User: The target is the ferredoxin subunit of bifunctional 3-phenylpropionate/cinnamic acid dioxygenase from Actinomycetes.

Target sequence: MIPVCRLDDLPAGESVRIDTTPPIAVFNADGELYAIDDTCTHQDASLSEGWLEGCLVECPLHAASFDLRTGRPTCLPARRAVRTHRVTVDDGIVHVHVAAEVVAVVASEEEGTAA

Starting nanobody: ELQLVESGGGLVQAGGSLTVSCAASGFTLSFGTMGWSRQAPGKERELVAAIYSDGSTDYADTVKGRFTISRDNAKNTLYLQMNSLKPEDTAMYYCAARHISSRRMKDQHFLYWGQGTQVTVSG

Computed backbone of the complex, before any changes:
């Protein structure tokens, strides 16, 4: 797990980035903490620099939006989710528990019937 | 033991130069940001310089153009080159580090702090 900052230093509406591999963004969305991979799957932009509204973050390049709760994109052109990571608070310090590596490459056979 | 250890402080005449350094030991993760804060007697602590993982830097207006922050990521070592020193630069200088790589010029986002090195500018 990685200590991020004091909870009091991450108020609602704010986000920070940590330099894991890959980088992780941590958001305070209306008092709830979320963590997702920071790199937008559409255009390699930093989601921690994006526009947060509710539990949705919009890529700063205006190309994609993601649901912080699931990591799933909410509209085209992004089709690939970002990973989510568990966030805890211990003694007033926010911690990120980096998700175990998952084979993130979705098998293309789900779309293989499109000619 | 996790430590940030500053060195290189001392007494210098106004207009002079000084380099302070900070060695990090016992850490297994690299830092997203390192920085220097200072505290003069009777004043609040002030973050004067920060360097981010992408190599970009930020400076307080009071030191811009005179101070240069740099780091050696392979050694987790941080430097502050201070030129054209003034008596008002007299302070205890603290090394600080965090895992956050976002650009924020605020002391409260740093989780790790050194014990400080005294810089005294006479004249």
């Amino acid at each position: 797990m990685i200590p991020v900052c004091r909870l009091d230093d991450l108020p609602a509406g704010e986000s920070v980035r940590i330099d894991t591999t890959p980088p992780i963004a941590v958001f305070n969305a209306d008092g709830e903490l979320y963590a997702i991979d920071d790199t937008c799957t559409h255009q390699d932009a930093s989601l921690s620099e994006g526009w947060l509204e509710g539990c949705l973050v919009e890529c700063p390049l205006h190309a994609a939006s993601f649901d912080l709760r699931t990591g799933r994109p909410t509209c085209l052109p992004a089709r690939r989710a970002v990973r989510t990571h568990r966030v805890t608070v211990d003694d007033g310090i926010v911690h990120v528990h980096v998700a175990a590596e998952v084979v993130a490459v979705v098998a293309s056979e789900e779309e293989g019937t499109a000619a | 033991e996790l430590q940030l250890v500053e060195s290189g402080g001392g007494l210098v005449q106004a207009g002079g130069s000084l380099t302070v350094s900070c060695a990090a030991s016992g850490f297994t993760l690299s830092f997203g940001t390192m920085g220097w804060s200072r505290q003069a007697p009777g004043k609040e602590r002030e973050l004067v310089a920060a360097i981010y993982s992408d190599g970009s830097t930020d400076y307080a207006d009071t030191v811009k153009g005179r101070f240069t922050i740099s780091r050696d990521n392979a050694k987790n070592t941080l430097y502050l080159q201070m030129n054209s020193l003034k008596p008002e630069d007299t302070a205890m200088y603290y090394c600080a580090a965090r895992h956050i790589s976002s650009r924020r010029m605020k002391d409260q986002h740093f989780l790790y702090w050194g014990q400080g090195t005294q810089v005294t500018v006479s004249g």

All structures and outcomes here are computed predictions about the interface, not measurements.

What does I100W + S102R do to the nanobody, numbering each chain sequentially?

Model: It makes a far poorer predicted binder. In the binder's CDR3 loop, I100 rests against target V4, C5 and V16, while S102 hydrogen-bonds to the backbone of target R17. Both replacements are much bulkier and may not fit, but the variant has no reliable pose to show this.

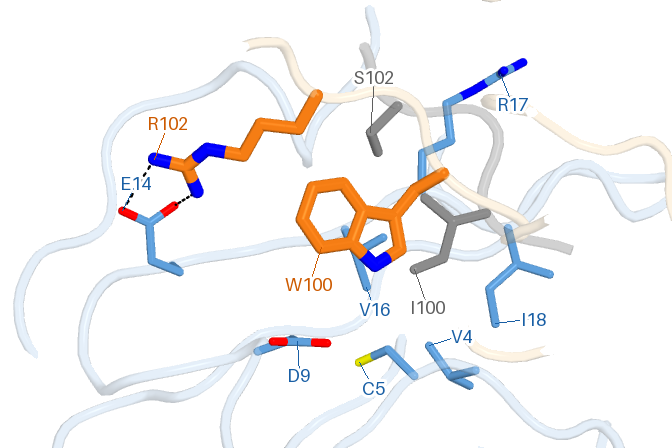
I100W + S102R near target V4, C5, V16 and R17, with old side chains gray, new ones orange and target residues blue. Throughout, dashed lines are the polar contacts of just the one model drawn; the text follows the consensus of the predictions, so the two can differ.

User: What about S101V + Q108R?

Model: This is a poorer predicted binder than the start. Binder S101 hydrogen-bonds to target R17 and D19, and Q108 lies against target D9. Valine removes a hydroxyl and adds branching, while arginine adds length and charge. The variant's placement is uncertain, and either could be responsible.

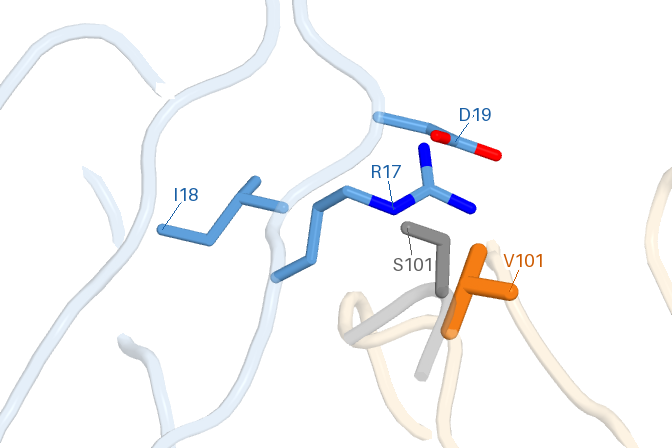
S101V beside target R17, I18 and D19.

User: How does G32D + L111F + Y112F fare?

Model: It is a much poorer predicted binder, with no dependable pose. Binder G32, in CDR1, has no steady target contact. In CDR3, L111 meets target P3 and C5, and Y112 grazes P3. A rigid ring at 111 might fit that patch badly, though the three effects cannot be separated.

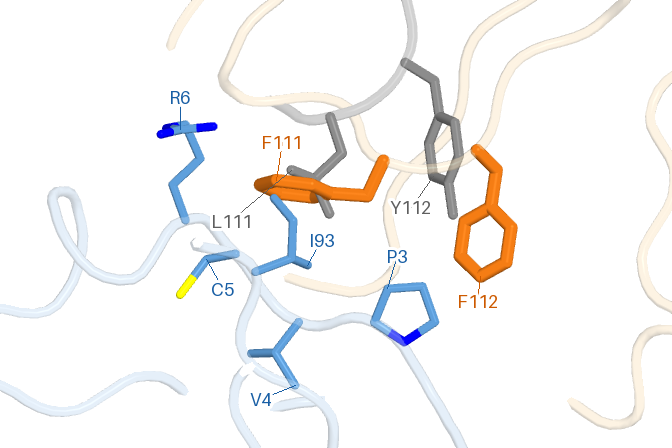
L111F + Y112F near target P3, C5 and I93.

User: And I100A + Q108S + H109E?

Model: The result is a poorer predicted binder, so the start remains the baseline. Binder A100 still touches target V4 and V16 and gains a backbone hydrogen bond with V4, but loses C5. Binder S108 only brushes target R6 and D9. E109 gives up histidine's hydrogen bond to target D9 and puts a negative charge beside that acid, while binder S101 loses several hydrogen bonds. Reduced packing and repulsion plausibly both contribute.

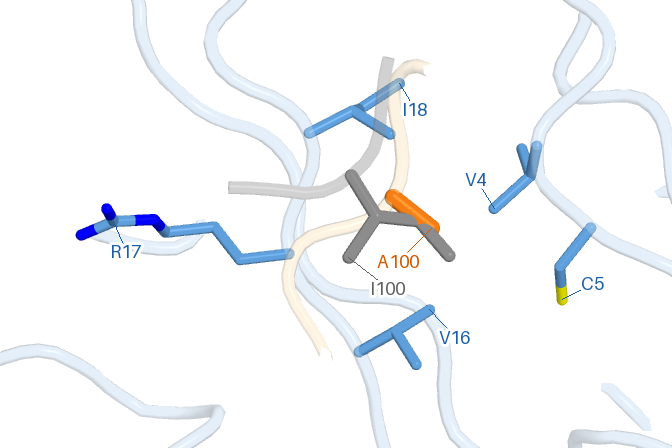
I100A beside target V4, C5 and V16.

User: What happens with R98T + H99F + Q108S?

Model: This variant is a better predicted binder and becomes the baseline. Binder T98 grazes target V4, where arginine had no steady contact. F99 lies against target I2 and P3 as histidine did, and S108 touches target D9 more lightly than glutamine. Binder I100 and S101 lose some contacts, so the gain has no clear structural explanation.

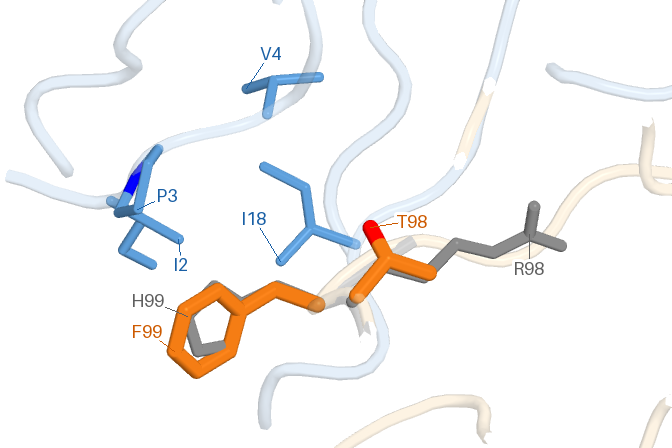
R98T + H99F near target I2, P3 and V4.

User: What does G32F do on that baseline?

Model: It gives a better predicted binder and is carried forward. Neither glycine nor phenylalanine steadily touches the target here. However, binder I100 regains target C5, and S101 gains a backbone hydrogen bond to target R17 and packing against D19. The CDR1 ring may act indirectly by supporting the shape of CDR3.

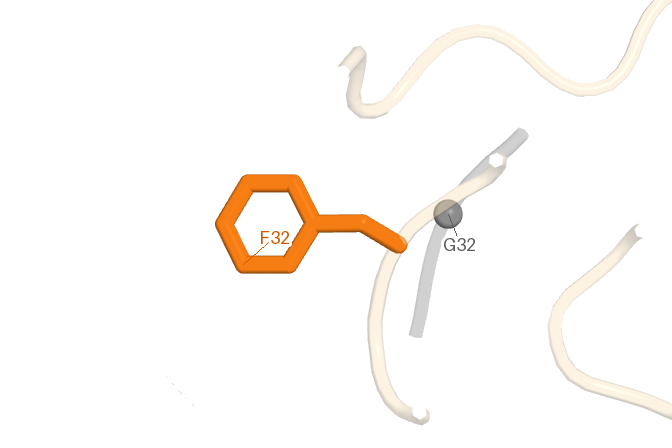
G32F, with no target residue close enough to be drawn.

User: How about S101E + S108H?

Model: That is a far poorer predicted binder than the baseline. Binder S101 bonds to target R17 and sits against D19, and S108 now rests on target D9. The new contacts are uncertain, but glutamate could crowd the backbone pairing and repel target D19. Histidine may also contribute.

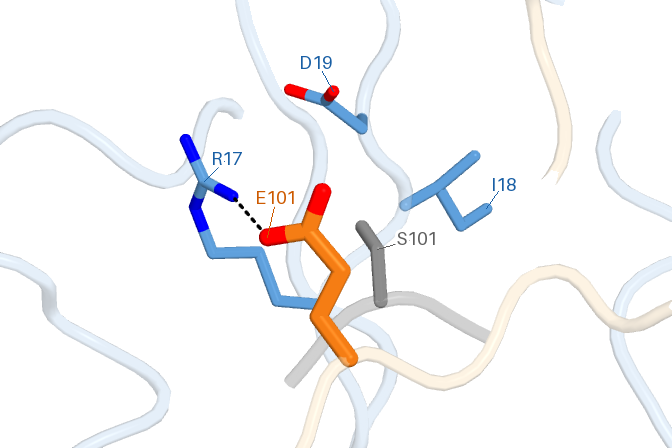
S101E alongside target R17, I18 and D19.

User: What does L111Y do alone?

Model: It yields a much poorer predicted binder that cannot be placed reliably. In the baseline, binder L111 nestles against target P3, C5 and I93. This nonpolar patch probably has little room for tyrosine's ring and hydroxyl.

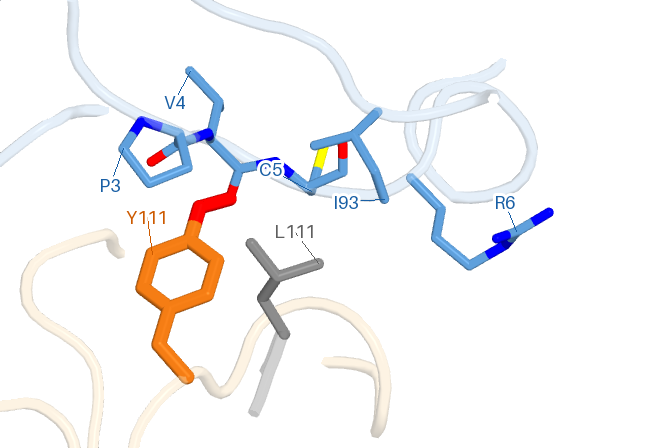
L111Y beside target P3, C5 and I93.

User: And L111M?

Model: This too is a far poorer predicted binder, without a trustworthy pose. Methionine is hydrophobic like leucine, but unbranched and more flexible. That suggests target P3, C5 and I93 select for leucine's shape as well as its nonpolar character.

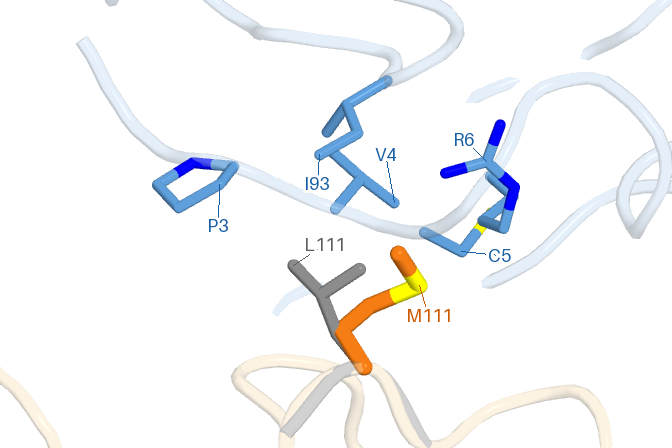
L111M laid onto the baseline's pose, near target P3, C5 and I93.

User: What comes of S101Y + R103K?

Model: A much poorer predicted binder results, and its contacts are unresolved. Tyrosine may be too large for serine's place against target R17 and D19. Binder R103, also in CDR3, forms a salt bridge with target E49. Lysine keeps the charge but may not reproduce the geometry.

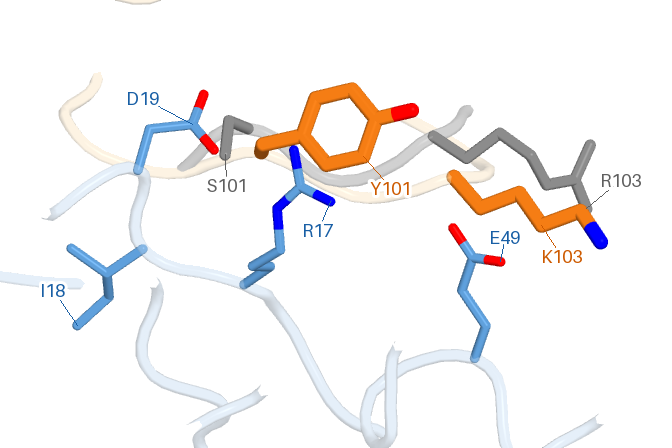
S101Y + R103K with target R17, D19 and E49.

User: What about S101H by itself?

Model: It is a far poorer predicted binder, and here the loss belongs to one position. The backbone of binder S101 pairs with that of target R17, and a ring plausibly obstructs so close an approach, although no convincing pose emerges to confirm it.

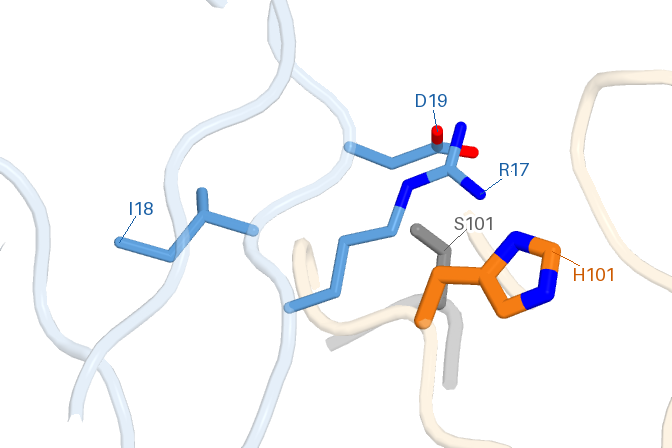
S101H next to target R17, I18 and D19.

User: How does F99L + S101N compare?

Model: It is a much poorer predicted binder. Binder L99 keeps the backbone hydrogen bond that F99 makes with target D19 in the baseline, but loses the packing against target I2 and P3. N101 retains the backbone bonds to target R17, while its side chain bonds to D19 instead of R17. The missing ring, the added bulk at 101, or both may account for the drop.

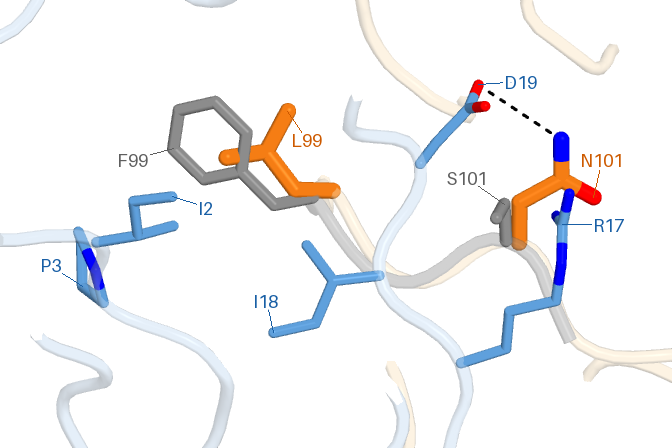
F99L + S101N near target I2, P3, R17 and D19.

User: And F99H + S101A?

Model: This pair makes a better predicted binder and becomes the baseline. Binder H99 keeps phenylalanine's contacts with target I2, P3 and D19. A101 loses serine's side-chain hydrogen bond to target R17 but preserves the backbone bonds and the packing against D19. Small size seems to matter more than the hydroxyl, though neither mutation can take the credit alone.

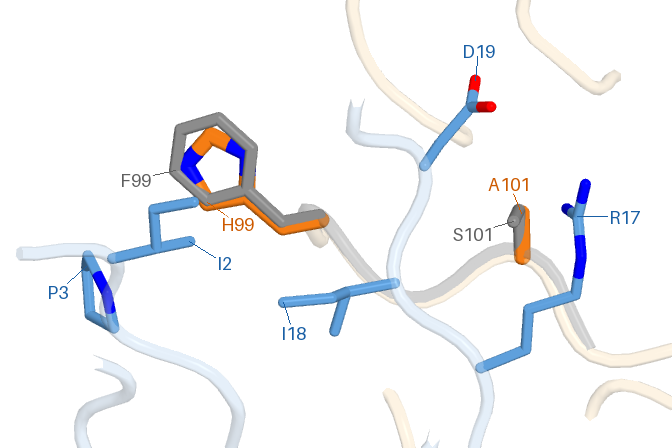
F99H + S101A near target I2, P3, R17 and D19.

User: What does K106R change?

Model: Predicted binding is about the same, so the baseline keeps K106. Either side chain forms a salt bridge from CDR3 to target E14, which suggests that their shared positive charge serves equally well.

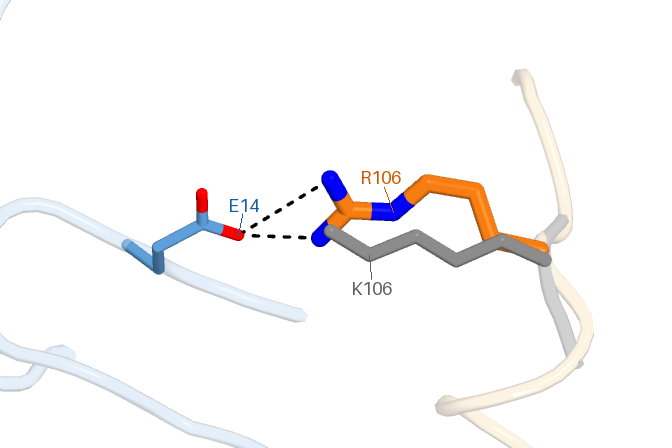
K106R beside target E14.

User: How does T98V + I100R turn out?

Model: It is a far poorer predicted binder, with no reliable placement. Binder T98 only grazes target V4, and valine is similar in size. I100 covers target V4, C5 and V16, so a long, charged arginine on that nonpolar surface is the likelier cause, though it is not isolated.

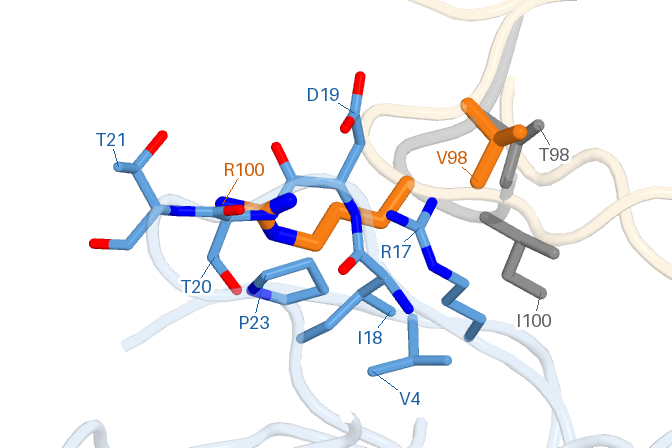
T98V + I100R laid onto the baseline's pose, near target V4, R17, I18 and D19.

User: What about S102T + L111F?

Model: The variant is a much poorer predicted binder, and its pose is uncertain. Threonine keeps a hydroxyl, but its methyl group could disturb the bond from binder S102 to the backbone of target R17. Phenylalanine may fit target P3, C5 and I93 less well than leucine, consistent with the other replacements at 111.

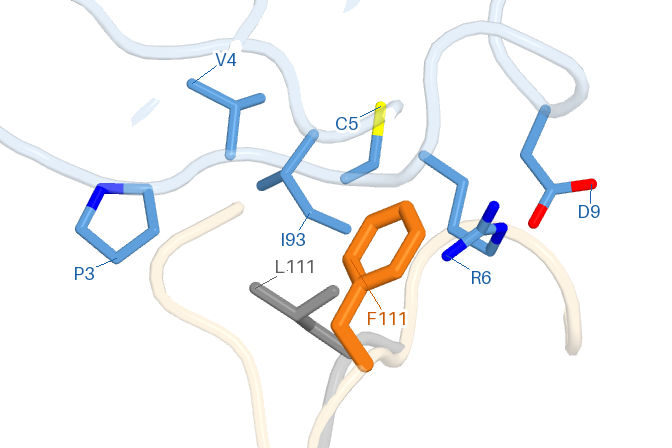
L111F laid onto the baseline's pose, near target P3, C5 and I93.

User: Which design is best overall, and what does this target want?

Model: The best carries G32F + R98T + S101A + Q108S, with position 99 back at histidine. It is a far better predicted binder than the start, and its interface is modelled with confidence.

Final sequence: ELQLVESGGGLVQAGGSLTVSCAASGFTLSFFTMGWSRQAPGKERELVAAIYSDGSTDYADTVKGRFTISRDNAKNTLYLQMNSLKPEDTAMYYCAATHIASRRMKDSHFLYWGQGTQVTVSG

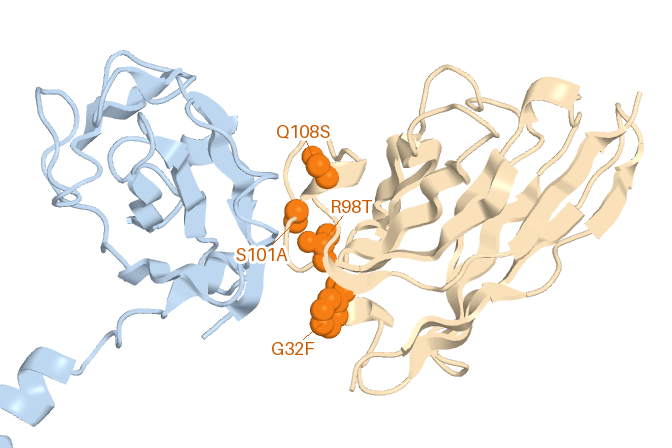
The whole final complex, with the target pale blue, the binder pale orange and side chains that differ from the start as orange spheres.

The predictions favor an interface carried by CDR3. Its packing comes from a ring at binder 99 against target I2 and P3, isoleucine at 100 against target V4, C5 and V16, and leucine at 111 against target P3, C5 and I93. A small residue at 101 pairs with the backbone of target R17, where binder S102 also bonds.

Around this core, binder R103 and K106 meet target E49 and E14, binder S108 rests on target D9, and S53 in CDR2 hydrogen-bonds to target D19. Phenylalanine at binder 32 is favored over glycine despite making no steady contact.

The predictions argue against anything larger than serine at 101, aromatic residues or methionine at 111, and, less certainly because those mutations come in combinations, replacing I100 or placing an acid beside target D9.